Biochemist: Which surface of the target does the binder cover?

Structural biologist: An exposed strand edge, the loop after it and neighbouring helices, on a Paracoccaceae protein required for attachment to host cells. The minibinder lays its third strand along that edge, with its second helix alongside. Every structure and binding effect we discuss is computed, not measured.

Biochemist: Here is the target: MALLAKGTWVLLADGEKALICENTGTPRAPRLRLHAKMAQEVIANRDQVTDRPGRMPDPGHNQRSAMEATDHARISKEQFAADVAERLNRLAGKVDIDRLVVVAAPQILSVLRDRIDPDLRARVMAELPKTLTQHPLSQLGGKVAELIDRL

And the starting binder: SRRERRLRRVARAMRRIAERVFREKVPQPVTVEARPVPEGREGGPPAEVLVVIHGRFSEAEADEAYRVFRELRDELARRFPRTSFRLNLILE

The predicted pose of the binder on its target:
Amino acid sequence: MALLAKGTWVLLADGEKALICENTGTPRAPRLRLHAKMAQEVIANRDQVTDRPGRMPDPGHNQRSAMEATDHARISKEQFAADVAERLNRLAGKVDIDRLVVVAAPQILSVLRDRIDPDLRARVMAELPKTLTQHPLSQLGGKVAELIDRL
Amino acid sequence: SRRERRLRRVARAMRRIAERVFREKVPQPVTVEARPVPEGREGGPPAEVLVVIHGRFSEAEADEAYRVFRELRDELARRFPRTSFRLNLILE
């Protein structure tokens, strides 16, 4: 059976947004119907900035702050991926998801794989290690089909 | 604990603000959940409160929902400068 058979569900995700879709078209002419779209915004605690008046930062302070911000960004993306998995698990309890294709960068795929319930994970037909969330919905069916053709 | 009680109060306040902001800016009803996030084991926690806004918006309505979502982010940051948070918007 083709990966994008009619009725196949498609999850497209990155660390900041996700689209949960169903293909209502054919594998060669897919049409993704959007079921849900998720997005995340994150704000760090501003009161934890240590800015004492009259004090000059040590050498390397800016590097530490940049490394901490990178860790926060990574953690936030992983937490979002976990939230997406939780949403998908709940959806699978309400609708019949027989076939699922997951499209996301490798680090996001890793989190999704770990957090999707085993019953739903058994229905994952393919994991496509690509970020496609930047494209308009109308183009996504074709983009996924192109990616599958290159397997 | 005292921190958990504080964060629950903050979460309830954030929920009410999110409900008000969306009610004032869009005709579509939304559901808002807000809760403290459990502390991590190592490193700084990335967020202390999670707020989830869930609503039915068509593709044509999505841009406005995102605009309001970002306005909400900015308002919550102003009102709760001592609290880190994550906002999730779910459009169906």

What does E92H do, at the end of the binder's third strand?

Structural biologist: It ranks lower than the starting design. Glutamate rests against the target's A36 and forms a salt bridge with its R87, whereas histidine only grazes H35 and A36. Losing the charge pair probably explains the drop.

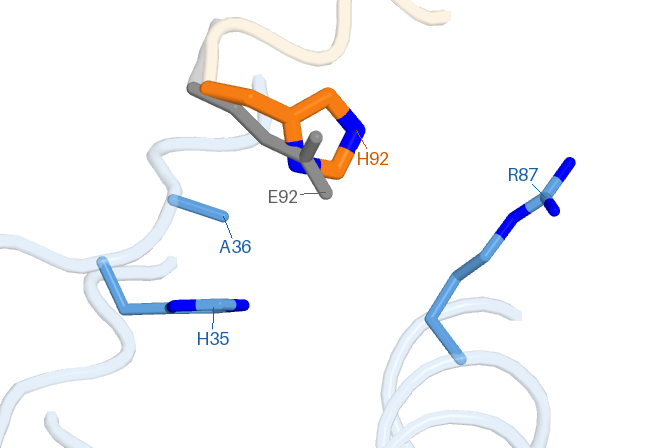
E92H near the target's H35, A36 and R87, with the old side chain gray, the new one orange and target residues blue. Throughout, dashed lines are the polar contacts of just the one model drawn; only those that persist from model to model count as bonds in the text.

Biochemist: What about S84K, in the binder loop leading into that strand?

Structural biologist: This design underperforms in silico. Serine nestles against the target's A44 and N45, while lysine merely brushes I43. Backbone hydrogen bonds from binder R82 to target N45 and binder F85 to target I43 also disappear, suggesting that the long side chain unsettles this end of the pairing.

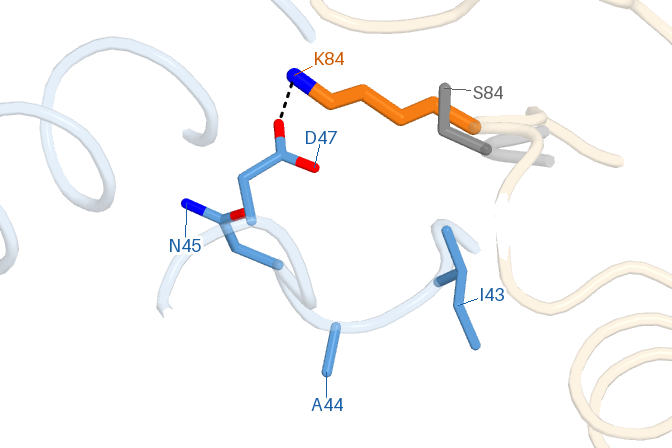
S84K with the target's I43, A44, N45 and D47.

Biochemist: And Y66L, on the binder's second helix?

Structural biologist: It ranks higher and becomes the parent sequence. Tyrosine lies against the target's K37 and A39. Leucine keeps only K37, while binder R86 gains contact with target Q40. A smaller hydrophobic group may let the helix settle more comfortably, though the contacts alone don't establish why.

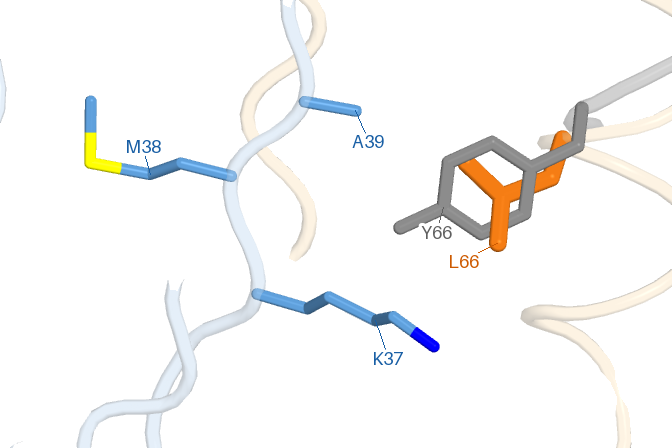
Y66L with the target's K37, M38 and A39.

Biochemist: With L66 in place, how does L87T fare, midway along the binder's third strand?

Structural biologist: It ranks far lower. The backbone pairing with target E41 survives, and threonine even adds a hydrogen bond to that residue's backbone, although binder P46 loses target H72. Leucine's larger hydrophobic side chain may support the binder's own fold in a way the extra bond cannot replace.

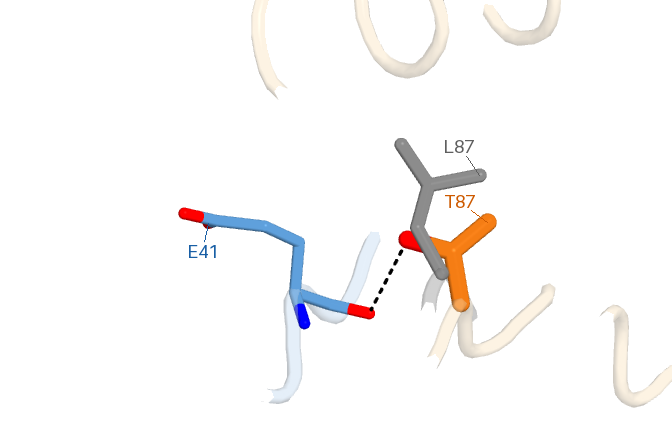
L87T with the target's E41.

Biochemist: Suppose the loop mutation S84K is made on this parent sequence?

Structural biologist: Here it underperforms in silico by a wide margin. Lysine gives up serine's contacts with the target's A44 and N45 and finds no lasting partner. Binder P46 also leaves target H72, and binder R86 stops nestling against target Q40. Again, the spot seems to suit something small.

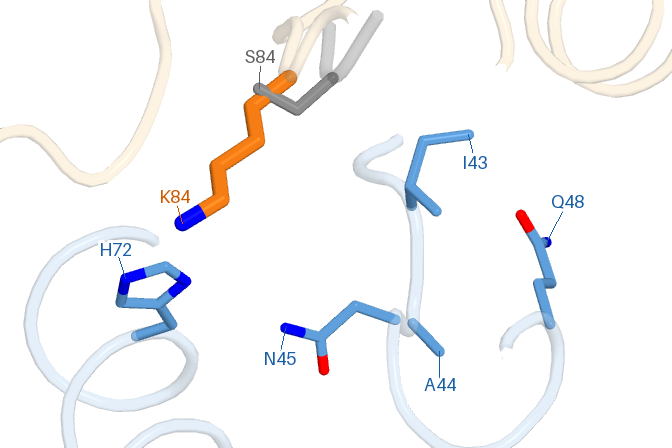
S84K with the target's I43, A44, N45, Q48 and H72.

Biochemist: What happens with E92Q, at the binder's last position?

Structural biologist: The design ranks lower. The salt bridge to target R87 becomes a neutral hydrogen bond, and binder S84 loses touch with target N45. Glutamine has nearly the shape of glutamate, so, taken with the histidine result, this points to the negative charge as the useful feature.

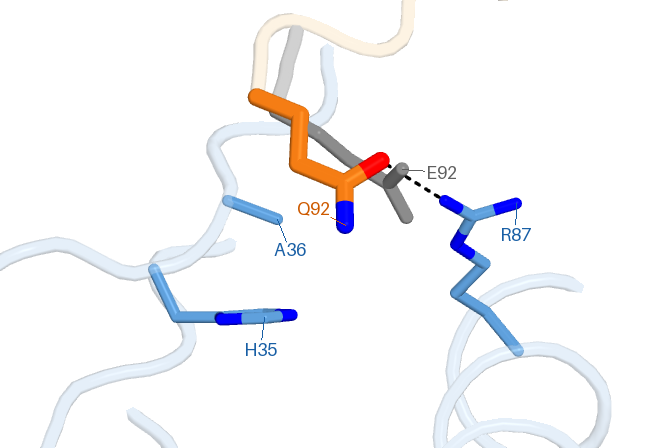
E92Q with the target's H35, A36 and R87.

Biochemist: How about L87Y, an aromatic ring in the binder's pairing strand?

Structural biologist: It falls far below the parent sequence in rank. Tyrosine keeps the backbone pairing and leans on target E41, while binder N88 gains target Q40. However, the binder's helix residues L66, F69 and A77 lose the target's K37, Q40 and I43, respectively. The ring may displace that helix. With threonine also faring poorly, leucine's size and hydrophobicity appear well matched to this spot.

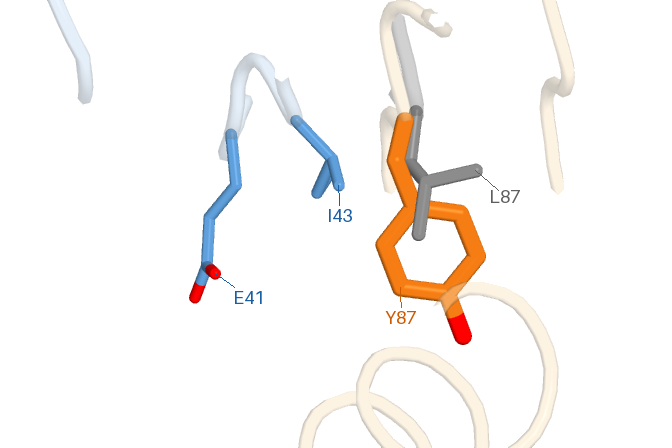
L87Y with the target's E41 and I43.

Biochemist: What comes of H54Q, on the binder's second strand?

Structural biologist: The ranking is essentially unchanged, so the parent sequence stays. Histidine hydrogen-bonds to target R87 in the starting design but only skims it in this parent sequence, as does glutamine. Either polar side chain seems acceptable at so marginal a contact.

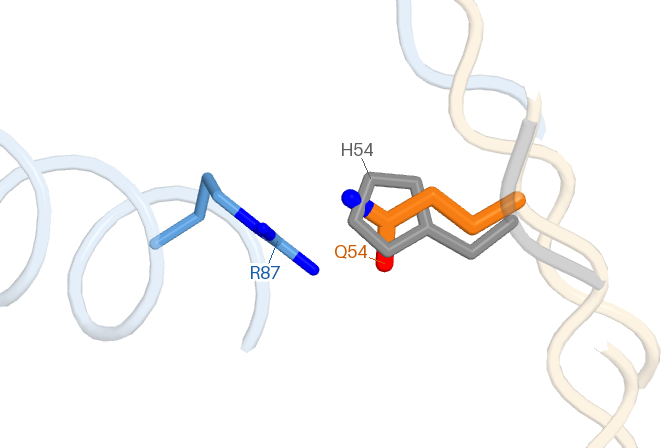
H54Q with the target's R87.

Biochemist: And L50F, earlier on the same strand?

Structural biologist: This one outperforms the parent sequence in silico and takes its place. Leucine has no consistent contact with the target, and phenylalanine just reaches target D83. So faint a touch explains little. The ring might instead firm up the binder's sheet.

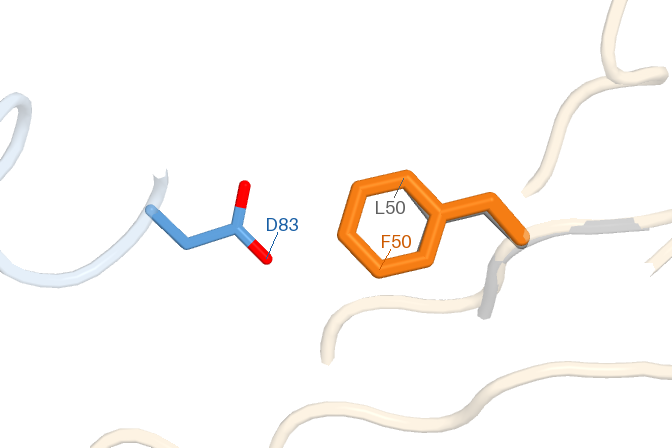
L50F with the target's D83.

Biochemist: Carrying L66 and F50 forward, what does S84L do in the binder's loop?

Structural biologist: It ranks lower. Like lysine, leucine gives up serine's fit against the target's A44 and N45, and it only grazes I43. Since both a charged and a hydrophobic replacement lose ground, size is the likely problem, though serine's hydroxyl may matter too.

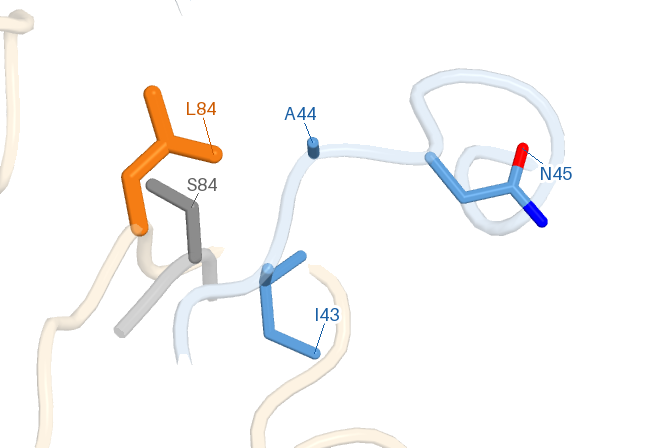
S84L with the target's I43, A44 and N45.

Biochemist: What about R73Y, on the binder's second helix?

Structural biologist: The design underperforms badly in silico. Arginine lies across the target's E41 and I43 and forms a salt bridge with E41. Tyrosine touches the target's E41 and R46 but cannot pair charges. Binder D74 gains a salt bridge to target R46, yet binder A77 loses target I43, binder S84 loses target A44, and binder F85 loses its backbone bond to I43. Arginine apparently helps secure this whole end of the interface.

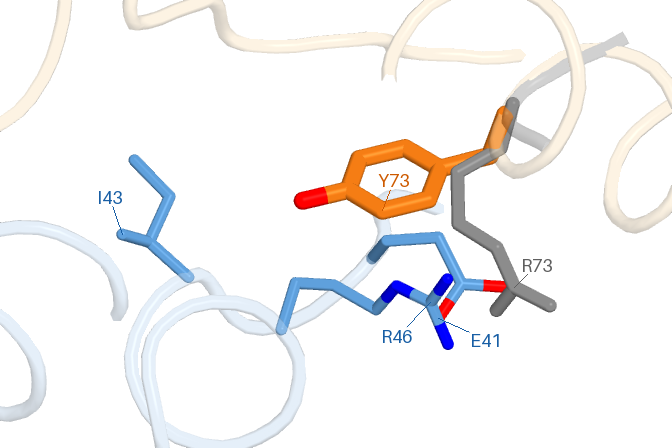
R73Y with the target's E41, I43 and R46.

Biochemist: And R86H, in the binder's third strand?

Structural biologist: That ranks much lower. Arginine hydrogen-bonds to the target's Q40, lies against Q40, V42 and Q79, and forms a salt bridge with D83. Histidine retains the strand partners, Q40 and V42, but loses Q79 and D83 on the target's helix. It seems to lack the reach and charge to span both elements.

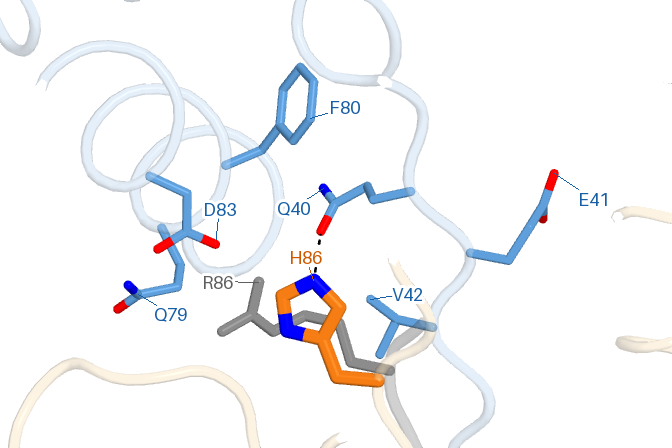
R86H with the target's Q40, E41, V42, Q79, F80 and D83.

Biochemist: How does F69V do, on the binder's second helix?

Structural biologist: In silico, it underperforms by a large margin. Phenylalanine covers the target's A39, Q40 and E41, whereas valine scarcely reaches E41. Binder R70 picks up target E41, but binder L66 loses target K37, and binder P46 loses the target's H72 and I75. The broad ring probably seats the helix against the target's strand.

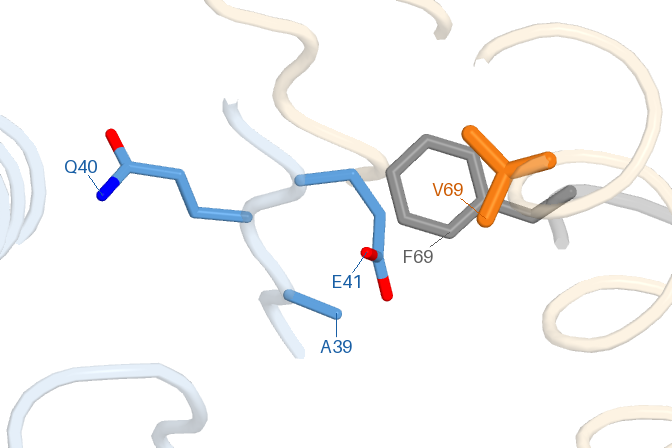
F69V with the target's A39, Q40 and E41.

Biochemist: What of E48N, in the loop before the binder's second strand?

Structural biologist: It ranks about level with the parent sequence and isn't kept. Glutamate brushes target N45, while asparagine rests against target D47, and binder S84 gains hydrogen bonds to the backbone of the target's N45 and R46. These added loop contacts bring no clear predicted benefit.

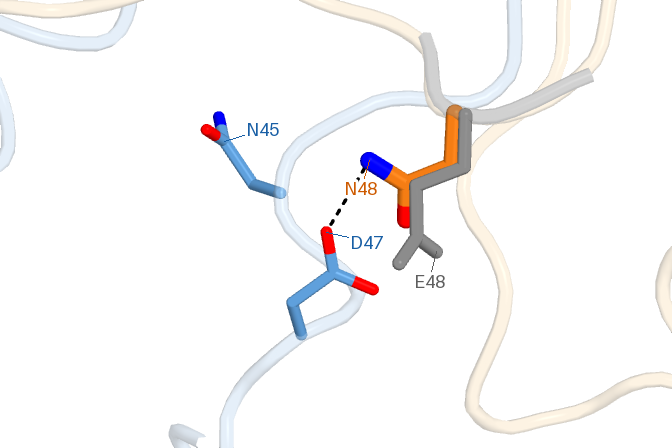
E48N with the target's N45 and D47.

Biochemist: And E39L, further back in the binder's loop?

Structural biologist: The design holds about the same rank, so the parent sequence stands. Neither side chain engages the target consistently, which probably explains why exchanging a charge for a hydrophobic group matters so little. Binder P81 gains a backbone hydrogen bond to target N45, to no evident advantage.

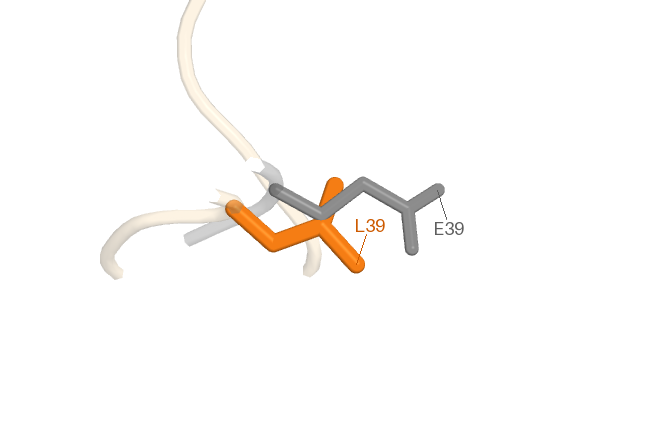
E39L, with no target residue close enough to be drawn.

Biochemist: What does E48D do, shortening the acidic side chain in that binder loop?

Structural biologist: It neither outperforms nor underperforms in silico, and is left out. Aspartate loses glutamate's faint touch on target N45. Together with asparagine, this suggests that neither the charge nor the extra length matters much here.

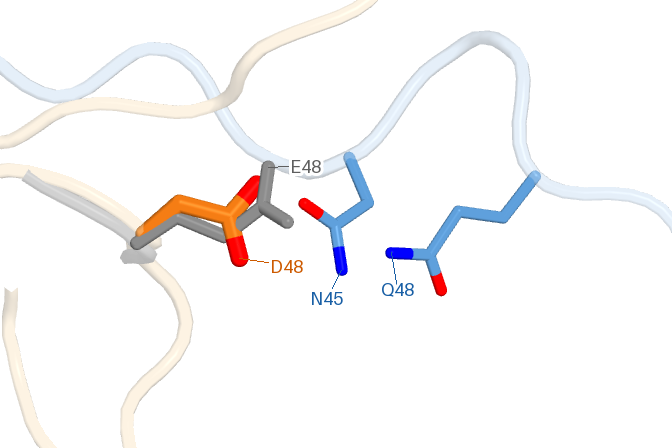
E48D with the target's N45 and Q48.

Biochemist: Which design is best overall?

Structural biologist: The one carrying Y66L and L50F. It ranks far higher than the starting design, and its interface is predicted with confidence.

Its sequence is: SRRERRLRRVARAMRRIAERVFREKVPQPVTVEARPVPEGREGGPPAEVFVVIHGRFSEAEADEALRVFRELRDELARRFPRTSFRLNLILE

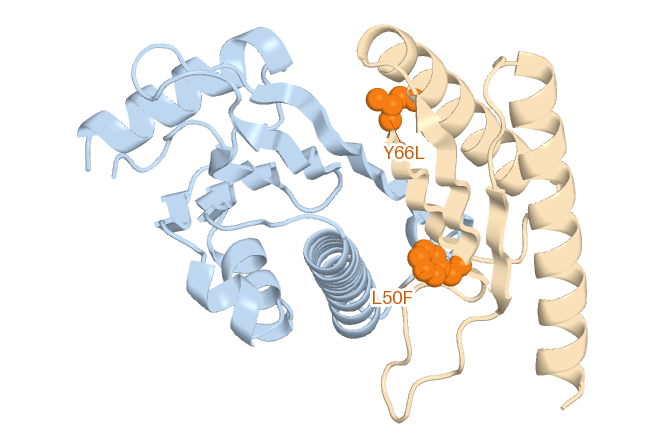
The final complex, with the target pale blue, the binder pale orange and the side chains that differ from the start as orange spheres.

Biochemist: So what does this target want from a binder?

Structural biologist: The predictions favor a strand whose backbone pairs with the target's edge, binder F85, L87, L89 and L91 meeting target I43, E41, A39 and K37. Around it, they favor long, positive side chains at binder 73 and 86, facing the target's E41 and D83, and a broad ring at binder 69 over target A39 to E41. They also prefer leucine at binder 66 and 87, phenylalanine at 50 and a small serine at 84. Glutamate is preferred at binder 92, near target R87, although that salt bridge is not consistently present in the final model.

Binder positions 39, 48 and 54 tolerate the mutations tried. The predictions argue against bulk at 84, threonine or tyrosine at 87, a small side chain at 69, and removing the charge at 73, 86 or 92, even when the mutation brings a new contact.